Designing a nanobody against a ferritin-like diiron protein

The target was a ferritin-like diiron domain-containing protein from an unclassified member of Candidatus Micrarchaeota. The site lay along its helices, where a hydrophobic patch was bordered by charged, mostly acidic side chains.

Target sequence, possibly one domain of the protein: MTRRKVIDLLNTALELEHSARIQYLSHAETLFGLDSEPIIVRLKEIAGDELKHEEMFREQIGALGGVPSMKLAPTLQADGIKKVLEVNLKGETDAIDFYRKILEEIRNSKDELKYEDLRLEHQVRHVIMDEMEHAQELKLLLG

Starting nanobody: QVQLQESGGGLVQAGGSLRLSCAASGNSRSLRAMGWYRQAPGKEREFVAAILARDRTYYADSVKGRFTISRDNAKNTVYLQMNSLKPEDTAVYYCASIVNDYWGQGTQVTVSS

A model of the two together, with the target as the first chain:
Amino acid sequence: MTRRKVIDLLNTALELEHSARIQYLSHAETLFGLDSEPIIVRLKEIAGDELKHEEMFREQIGALGGVPSMKLAPTLQADGIKKVLEVNLKGETDAIDFYRKILEEIRNSKDELKYEDLRLEHQVRHVIMDEMEHAQELKLLLG
Amino acid sequence: QVQLQESGGGLVQAGGSLRLSCAASGNSRSLRAMGWYRQAPGKEREFVAAILARDRTYYADSVKGRFTISRDNAKNTVYLQMNSLKPEDTAVYYCASIVNDYWGQGTQVTVSS
């Protein structure tokens, strides 16, 4: 039960990362004009970070004996630089909140995860730190 | 509102250097994403360089390694250091606040052979 619960939470995280990557890429392509170009480039770079998070979640799900999901969580559309930044900032903070719950479940499952909990916790903390950096950057860009 | 004023343009020989300044007046905290753009006669305005939050910098391929964008938050000023200038760099240079869509009036840079 506890190992399966961790796998299910990691799959929810993977689906959130699928959505975040696709959303950042889609939003980057909705922006027009030369003044948008540096924002477009930065959004695509952030999407690259989300792909790295997908790879980590897939690896950990597989290592625990789970099957990595091929689904997406819901995405949001946005029009214009400010709305794109606002929507993705909310996505980052929601992801941080959820990933903190994953950390708590890993800690609650130490006996059943044995040694796997240490590596998994470390990797989830790393993802959280990346998302916090993204959130802080998006907030600063909004002013 | 925010007003942007470019300065530092002029005539320089190929291989030379210029430093452009973009002074902001008004709400300087909204100037966390600033860019330099240029427009040569008869051409479309093009991206040159940008500095975003956390001082992330981006450059057009044509200026990489020669131009450096920087920011002095205490002076509310963004700089473009232009080295190894080429005749192709001749243009009016504009600074802009990217997220808030504020533009300066431009400063002429002319690079002679």

On the target, the patch included P38, I39, L85, L140 and L141, and its border included D35, R42, E45, K82, E133 and E137. Numbering is sequential along each chain and follows no antibody scheme. All structures and outcomes here are predictions, with no binding experiments behind them.

Step 1. R56S+Y58H changed the binder's CDR2 loop. R56 had formed salt bridges with target E133 and E137 while lying against the like-charged R42, and Y58 had rested on target V41, R42 and E45, hydrogen-bonding to the last. The calculation disfavored the pair, and the starting design stayed the current lead. No reliable binding arrangement emerged. Shorter side chains may have failed to reach the glutamates, though neither swap could be blamed individually.

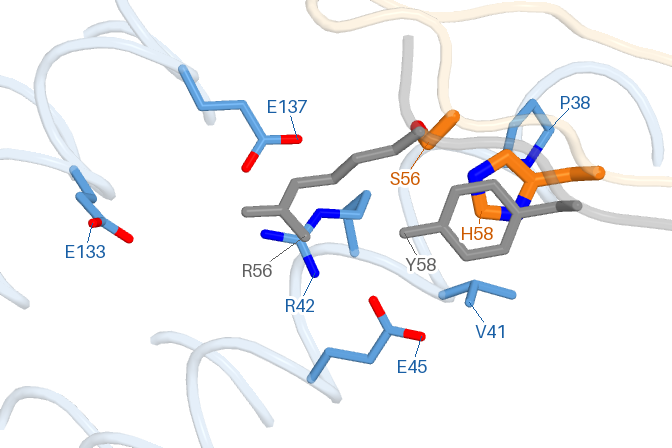
R56S+Y58H near target R42, E45, E133 and E137, with old side chains in gray, new ones in orange and target residues in blue. In every panel, a dashed line is a polar contact in that particular model; the text goes by what most predictions agree on, which may be fewer bonds.

Step 2. R54K replaced a CDR2 arginine that had hydrogen-bonded to target Q136. The variant was expected to be a stronger binder and became the current lead. Lysine kept that bond, lay against target E133 and Q136, and formed a salt bridge with E133. Since the charge was unchanged, the gain probably came from how the smaller side chain positioned it.

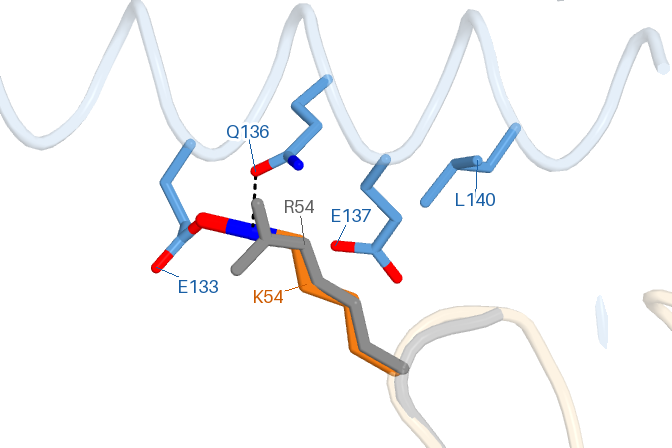
R54K beside target E133, Q136, E137 and L140.

Step 3. K54H+Y58E exchanged the lysine touching target E133 and Q136 and the tyrosine lying across target V41, R42 and E45. This combination was heavily disfavored by the calculation and was dropped. The binder could not be placed with confidence. Histidine is mostly uncharged at neutral pH and would pair poorly with target E133, while the new glutamate may have been repelled by target E45.

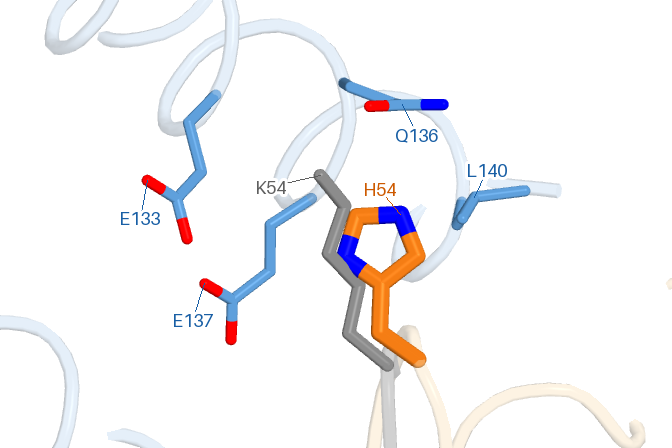
K54H with target E133, Q136, E137 and L140.

Step 4. L52E+R56E put acids into CDR2, where L52 had covered target P38, I39 and R42, and R56 had leaned on target R42 and paired with E137. A much weaker binder was expected, so the current lead stood. The modelled complex was too uncertain to read. Plausibly, one swap buried a charge against nonpolar surface while the other turned an attraction into a repulsion.

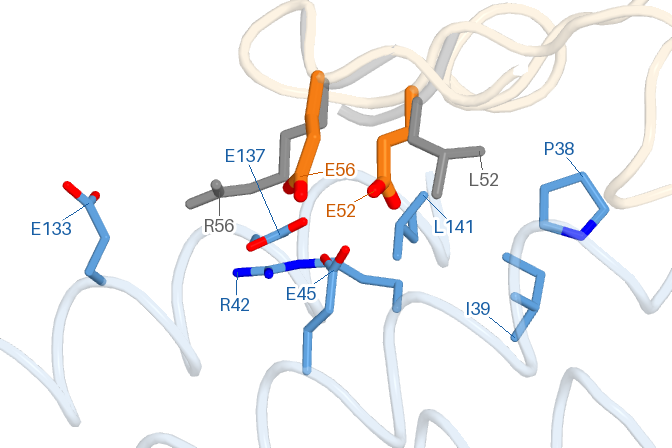
L52E+R56E, laid onto the earlier design's pose, near target P38, I39, R42, E133 and E137.

Step 5. A53V+V99M enlarged two nonpolar residues: A53 in CDR2, which had touched target L140 and L141, and V99 in CDR3, which had touched target I81 and L85. The calculation favored the result, and both swaps were carried forward. Each kept its partners, and V53 also reached target E137, although binder Y37 lost contact with target D35. Fuller coverage of the hydrophobic patch was a likely reason, but the credit could not be divided.

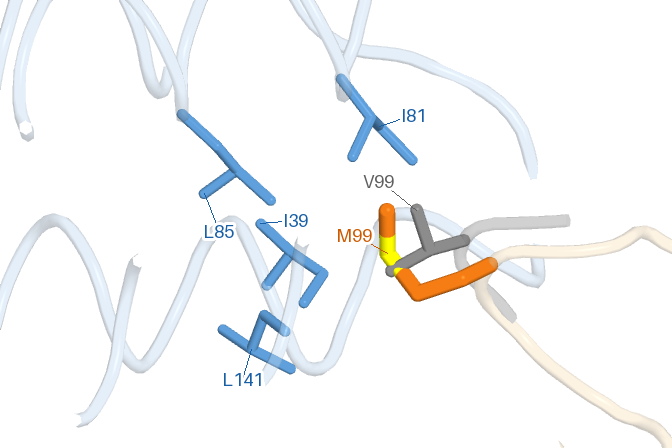
V99M among target I39, I81, L85 and L141.

Step 6. R56I acted alone on the arginine that lay beside target R42 and formed a salt bridge with target E137. It was strongly disfavored by the calculation and was not kept. No dependable pose was found. Isoleucine removed the like charge next to target R42, but it could not pair with a glutamate. Arginine's reach and charge apparently outweighed any repulsion from that neighbor.

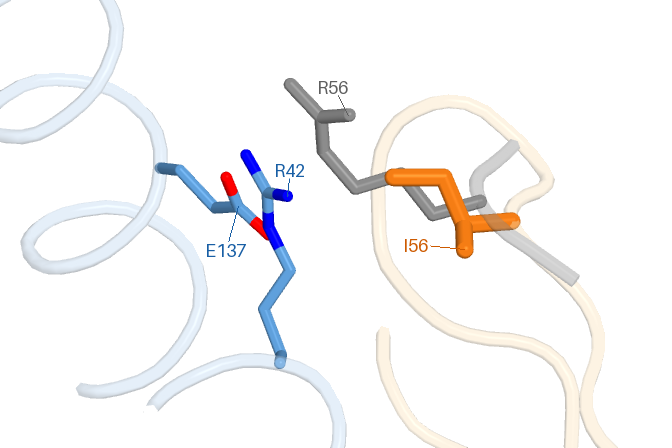
R56I next to target R42 and E137.

Step 7. L52A+I98N altered two binder residues resting on target P38, with I98 in CDR3 also touching target D35. The variant was expected to be a far weaker binder and was set aside. Its position on the target remained unresolved. A proline ring offers nonpolar surface, so trimming one partner and making the other polar may have left it poorly covered.

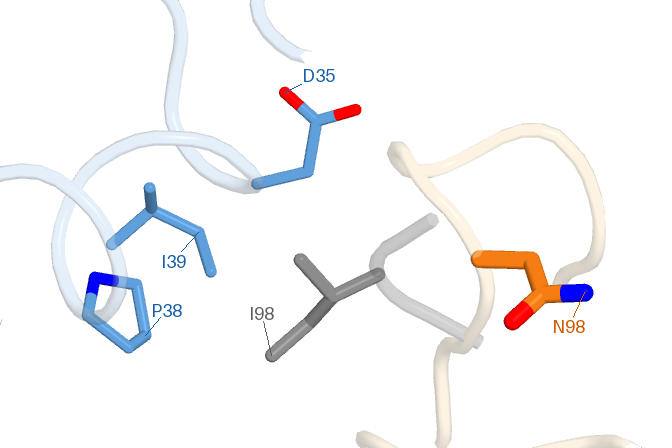
I98N, superimposed on the earlier design's pose, with target D35, P38 and I39.

Step 8. L52W+D101G enlarged the leucine on target P38 and removed a CDR3 aspartate that sat near the like-charged target D35. The calculation disfavored this by a wide margin, leaving the current lead unchanged. There was no trustworthy pose to inspect. Tryptophan may have been too bulky, or glycine may have loosened the loop, and this step could not distinguish the two.

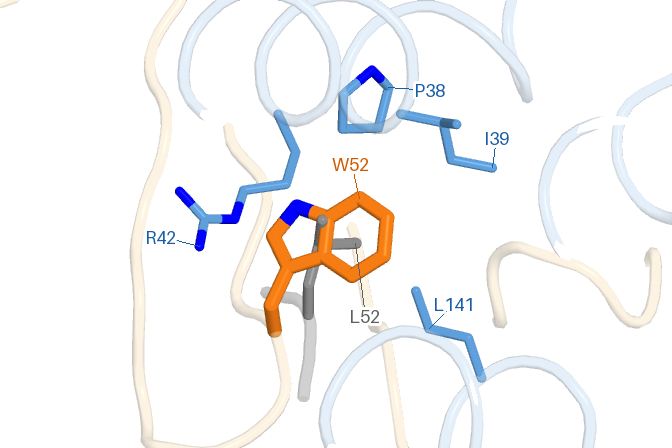
L52W near target P38, I39, R42 and L141.

Step 9. N100D added a negative charge at a CDR3 position that had no lasting contact with the target. Favored by the calculation, it joined the current lead. The aspartate found no consistent partner either. Elsewhere, R32 in the binder's CDR1 shifted its hydrogen bond from the backbone of target L140 to that of L141 and settled against that residue, while binder I98 lost touch with target D35. These rearrangements did not clearly explain the gain.

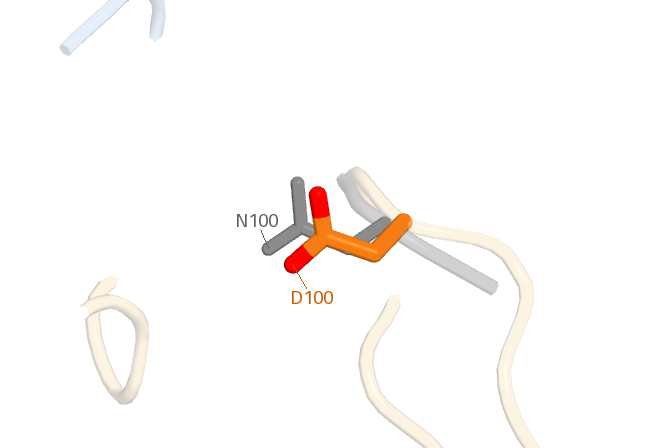
N100D, with no target residue close enough to be drawn.

Step 10. I98L+D101G reshaped the side chain on target P38 and again removed the aspartate near target D35. A stronger binder was expected, and both swaps were kept. L98 contacted target D35 as well as P38, while G101 only grazed D35. Better packing, relief of charge repulsion, or both could have helped. Glycine's acceptance here also made tryptophan the likelier problem in step 8.

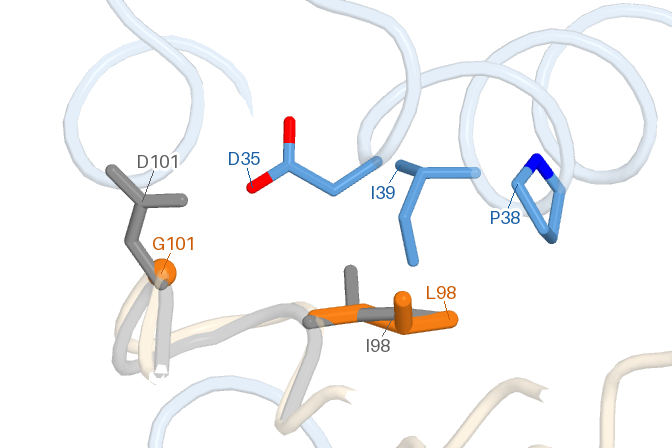
I98L+D101G beside target D35, P38 and I39.

Step 11. S97E replaced a CDR3 serine that had no regular partner on the target. The calculation favored it, making this variant the current lead. The glutamate likewise made no persistent contact, and binder K54 lost its salt bridge with target E133. The contacts left the improvement unexplained, but suggested that this bridge was dispensable.

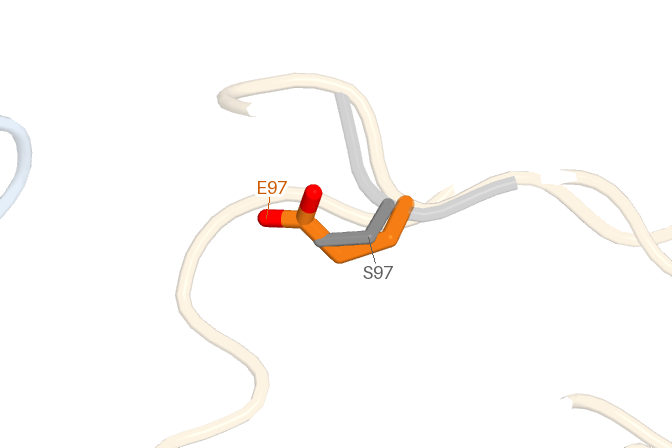
S97E, with no target residue within drawing range.

Step 12. L52W+R56Y introduced aromatic rings where L52 had touched target P38, I39 and R42, and R56 had lain against target R42 while bridging to E133 and E137. The pair was sharply disfavored by the calculation and was discarded. W52 kept the leucine's partners and added target L141, while Y56 hydrogen-bonded to target E133 and rested on E137. Binder W103 gained contact with target L34, and binder Y58 stopped packing against target E45. The added contacts probably could not offset the lost salt bridges or crowding by tryptophan.

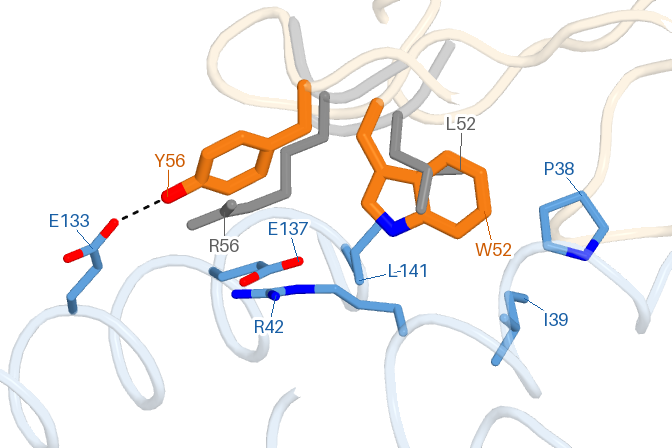
L52W+R56Y among target P38, I39, R42, E133, E137 and L141.

Step 13. V53K placed a positive charge where valine had nestled against target E137, L140 and L141. This variant was expected to be a much weaker binder, so valine stayed. The prediction settled on no clear arrangement. Although target E137 was nearby, the position also faced leucines, and burying a charged amine against them would likely have been costly.

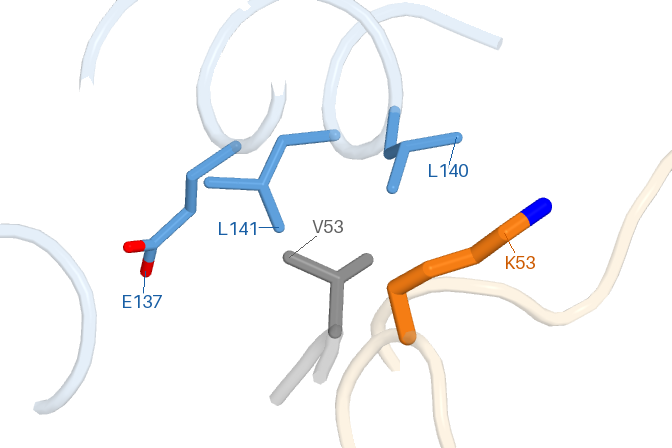
V53K facing target E137, L140 and L141.

Step 14. L98G removed the side chain that had lain on target D35 and P38. The calculation strongly disfavored the swap, and leucine was retained. The binder adopted a different pose, in which G98 merely brushed target Q136, K139 and L140. Losing the nonpolar contact, perhaps together with added loop flexibility, seemed to deprive CDR3 of an anchor.

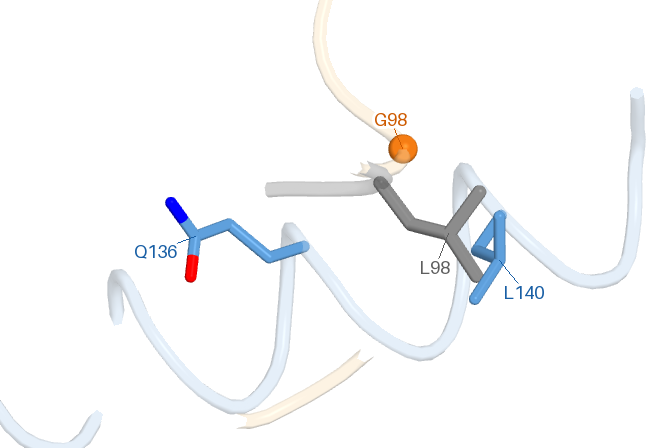
L98G near target Q136 and L140, with the earlier binder laid onto the variant's pose.

Step 15. Y58R replaced the tyrosine that spanned target V41, R42 and E45 and hydrogen-bonded to E45. The result was expected to be a weaker binder and was not adopted. Arginine kept only the contact with target V41 and formed no salt bridge with E45, while binder W103 picked up target D35. A flat, neutral ring probably suited this mix of nonpolar and charged neighbors better than a flexible cation.

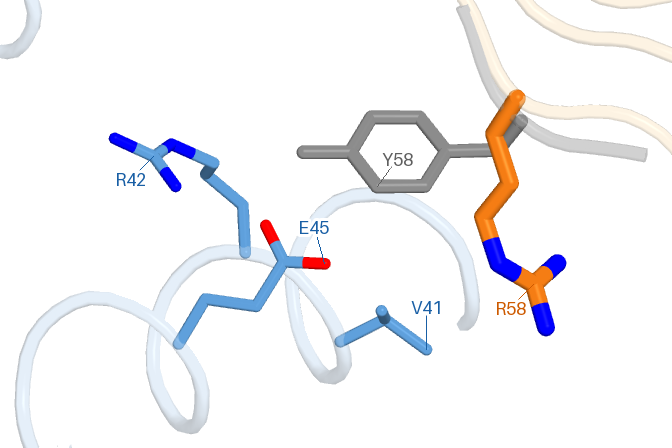
Y58R alongside target V41, R42 and E45.

Step 16. Y58N put a small amide in place of the same ring on target V41, R42 and E45. It was disfavored by the calculation, and the current lead held. Asparagine scarcely reached target V41, and a restored salt bridge between binder K54 and target E133 did not compensate. The ability to hydrogen-bond was apparently of little use without tyrosine's length and broad face.

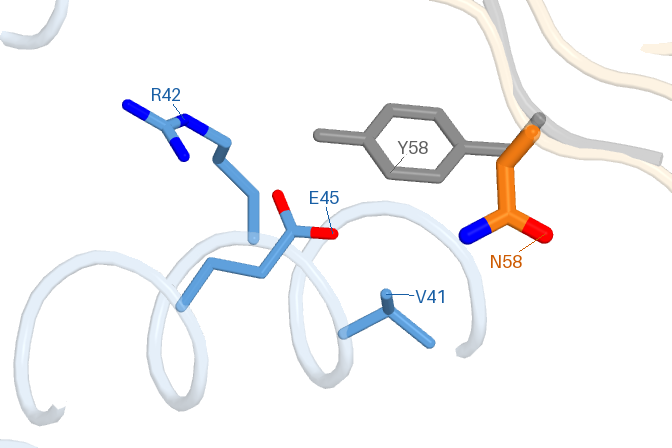
Y58N with target V41, R42 and E45.

The best design overall came from step 11 and carried A53V+R54K+S97E+I98L+V99M+N100D+D101G. It was expected to be a far stronger binder than the starting nanobody, and its interface was predicted with confidence.

Final nanobody: QVQLQESGGGLVQAGGSLRLSCAASGNSRSLRAMGWYRQAPGKEREFVAAILVKDRTYYADSVKGRFTISRDNAKNTVYLQMNSLKPEDTAVYYCAELMDGYWGQGTQVTVSS

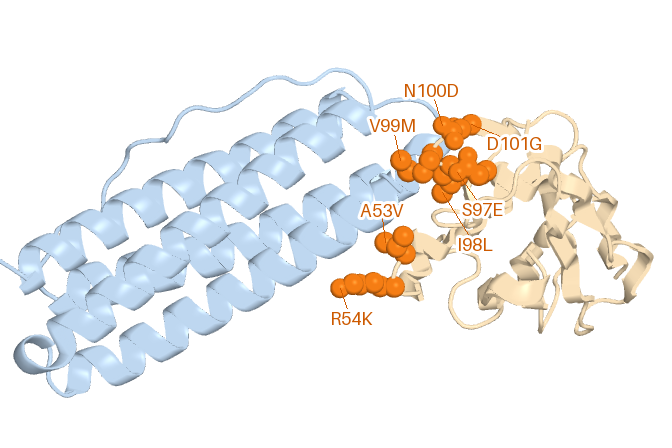
The whole final complex, with the target in pale blue, the binder in pale orange and side chains that differ from the start as orange spheres.

Against this target, the predictions favored medium-sized nonpolar side chains over the hydrophobic patch. In the final model, binder L52 and L98 shared target P38, V53 met target L140 and L141, and M99 reached target I81, L85 and L141. The binder's framework added Y37 and R45 on target L34, and F47 and A50 on target P38, although these positions were never varied.

Around the patch, the predictions favored arginine at binder position 56, paired with target E133 and E137, and tyrosine at 58, spanning target V41, R42 and E45. Lysine was preferred to arginine at 54, though it finally touched only target L140. Acids were favored at binder positions 97 and 100. D100 formed a salt bridge with target K82 in the final model, while the benefit of E97 remained unexplained.

Single swaps argued against lysine at binder position 53, isoleucine at 56, arginine or asparagine at 58, and glycine at 98. Paired swaps suggested, less firmly, keeping leucine at 52 over a smaller, bulkier or acidic residue, and avoiding a negative charge at 101 beside target D35.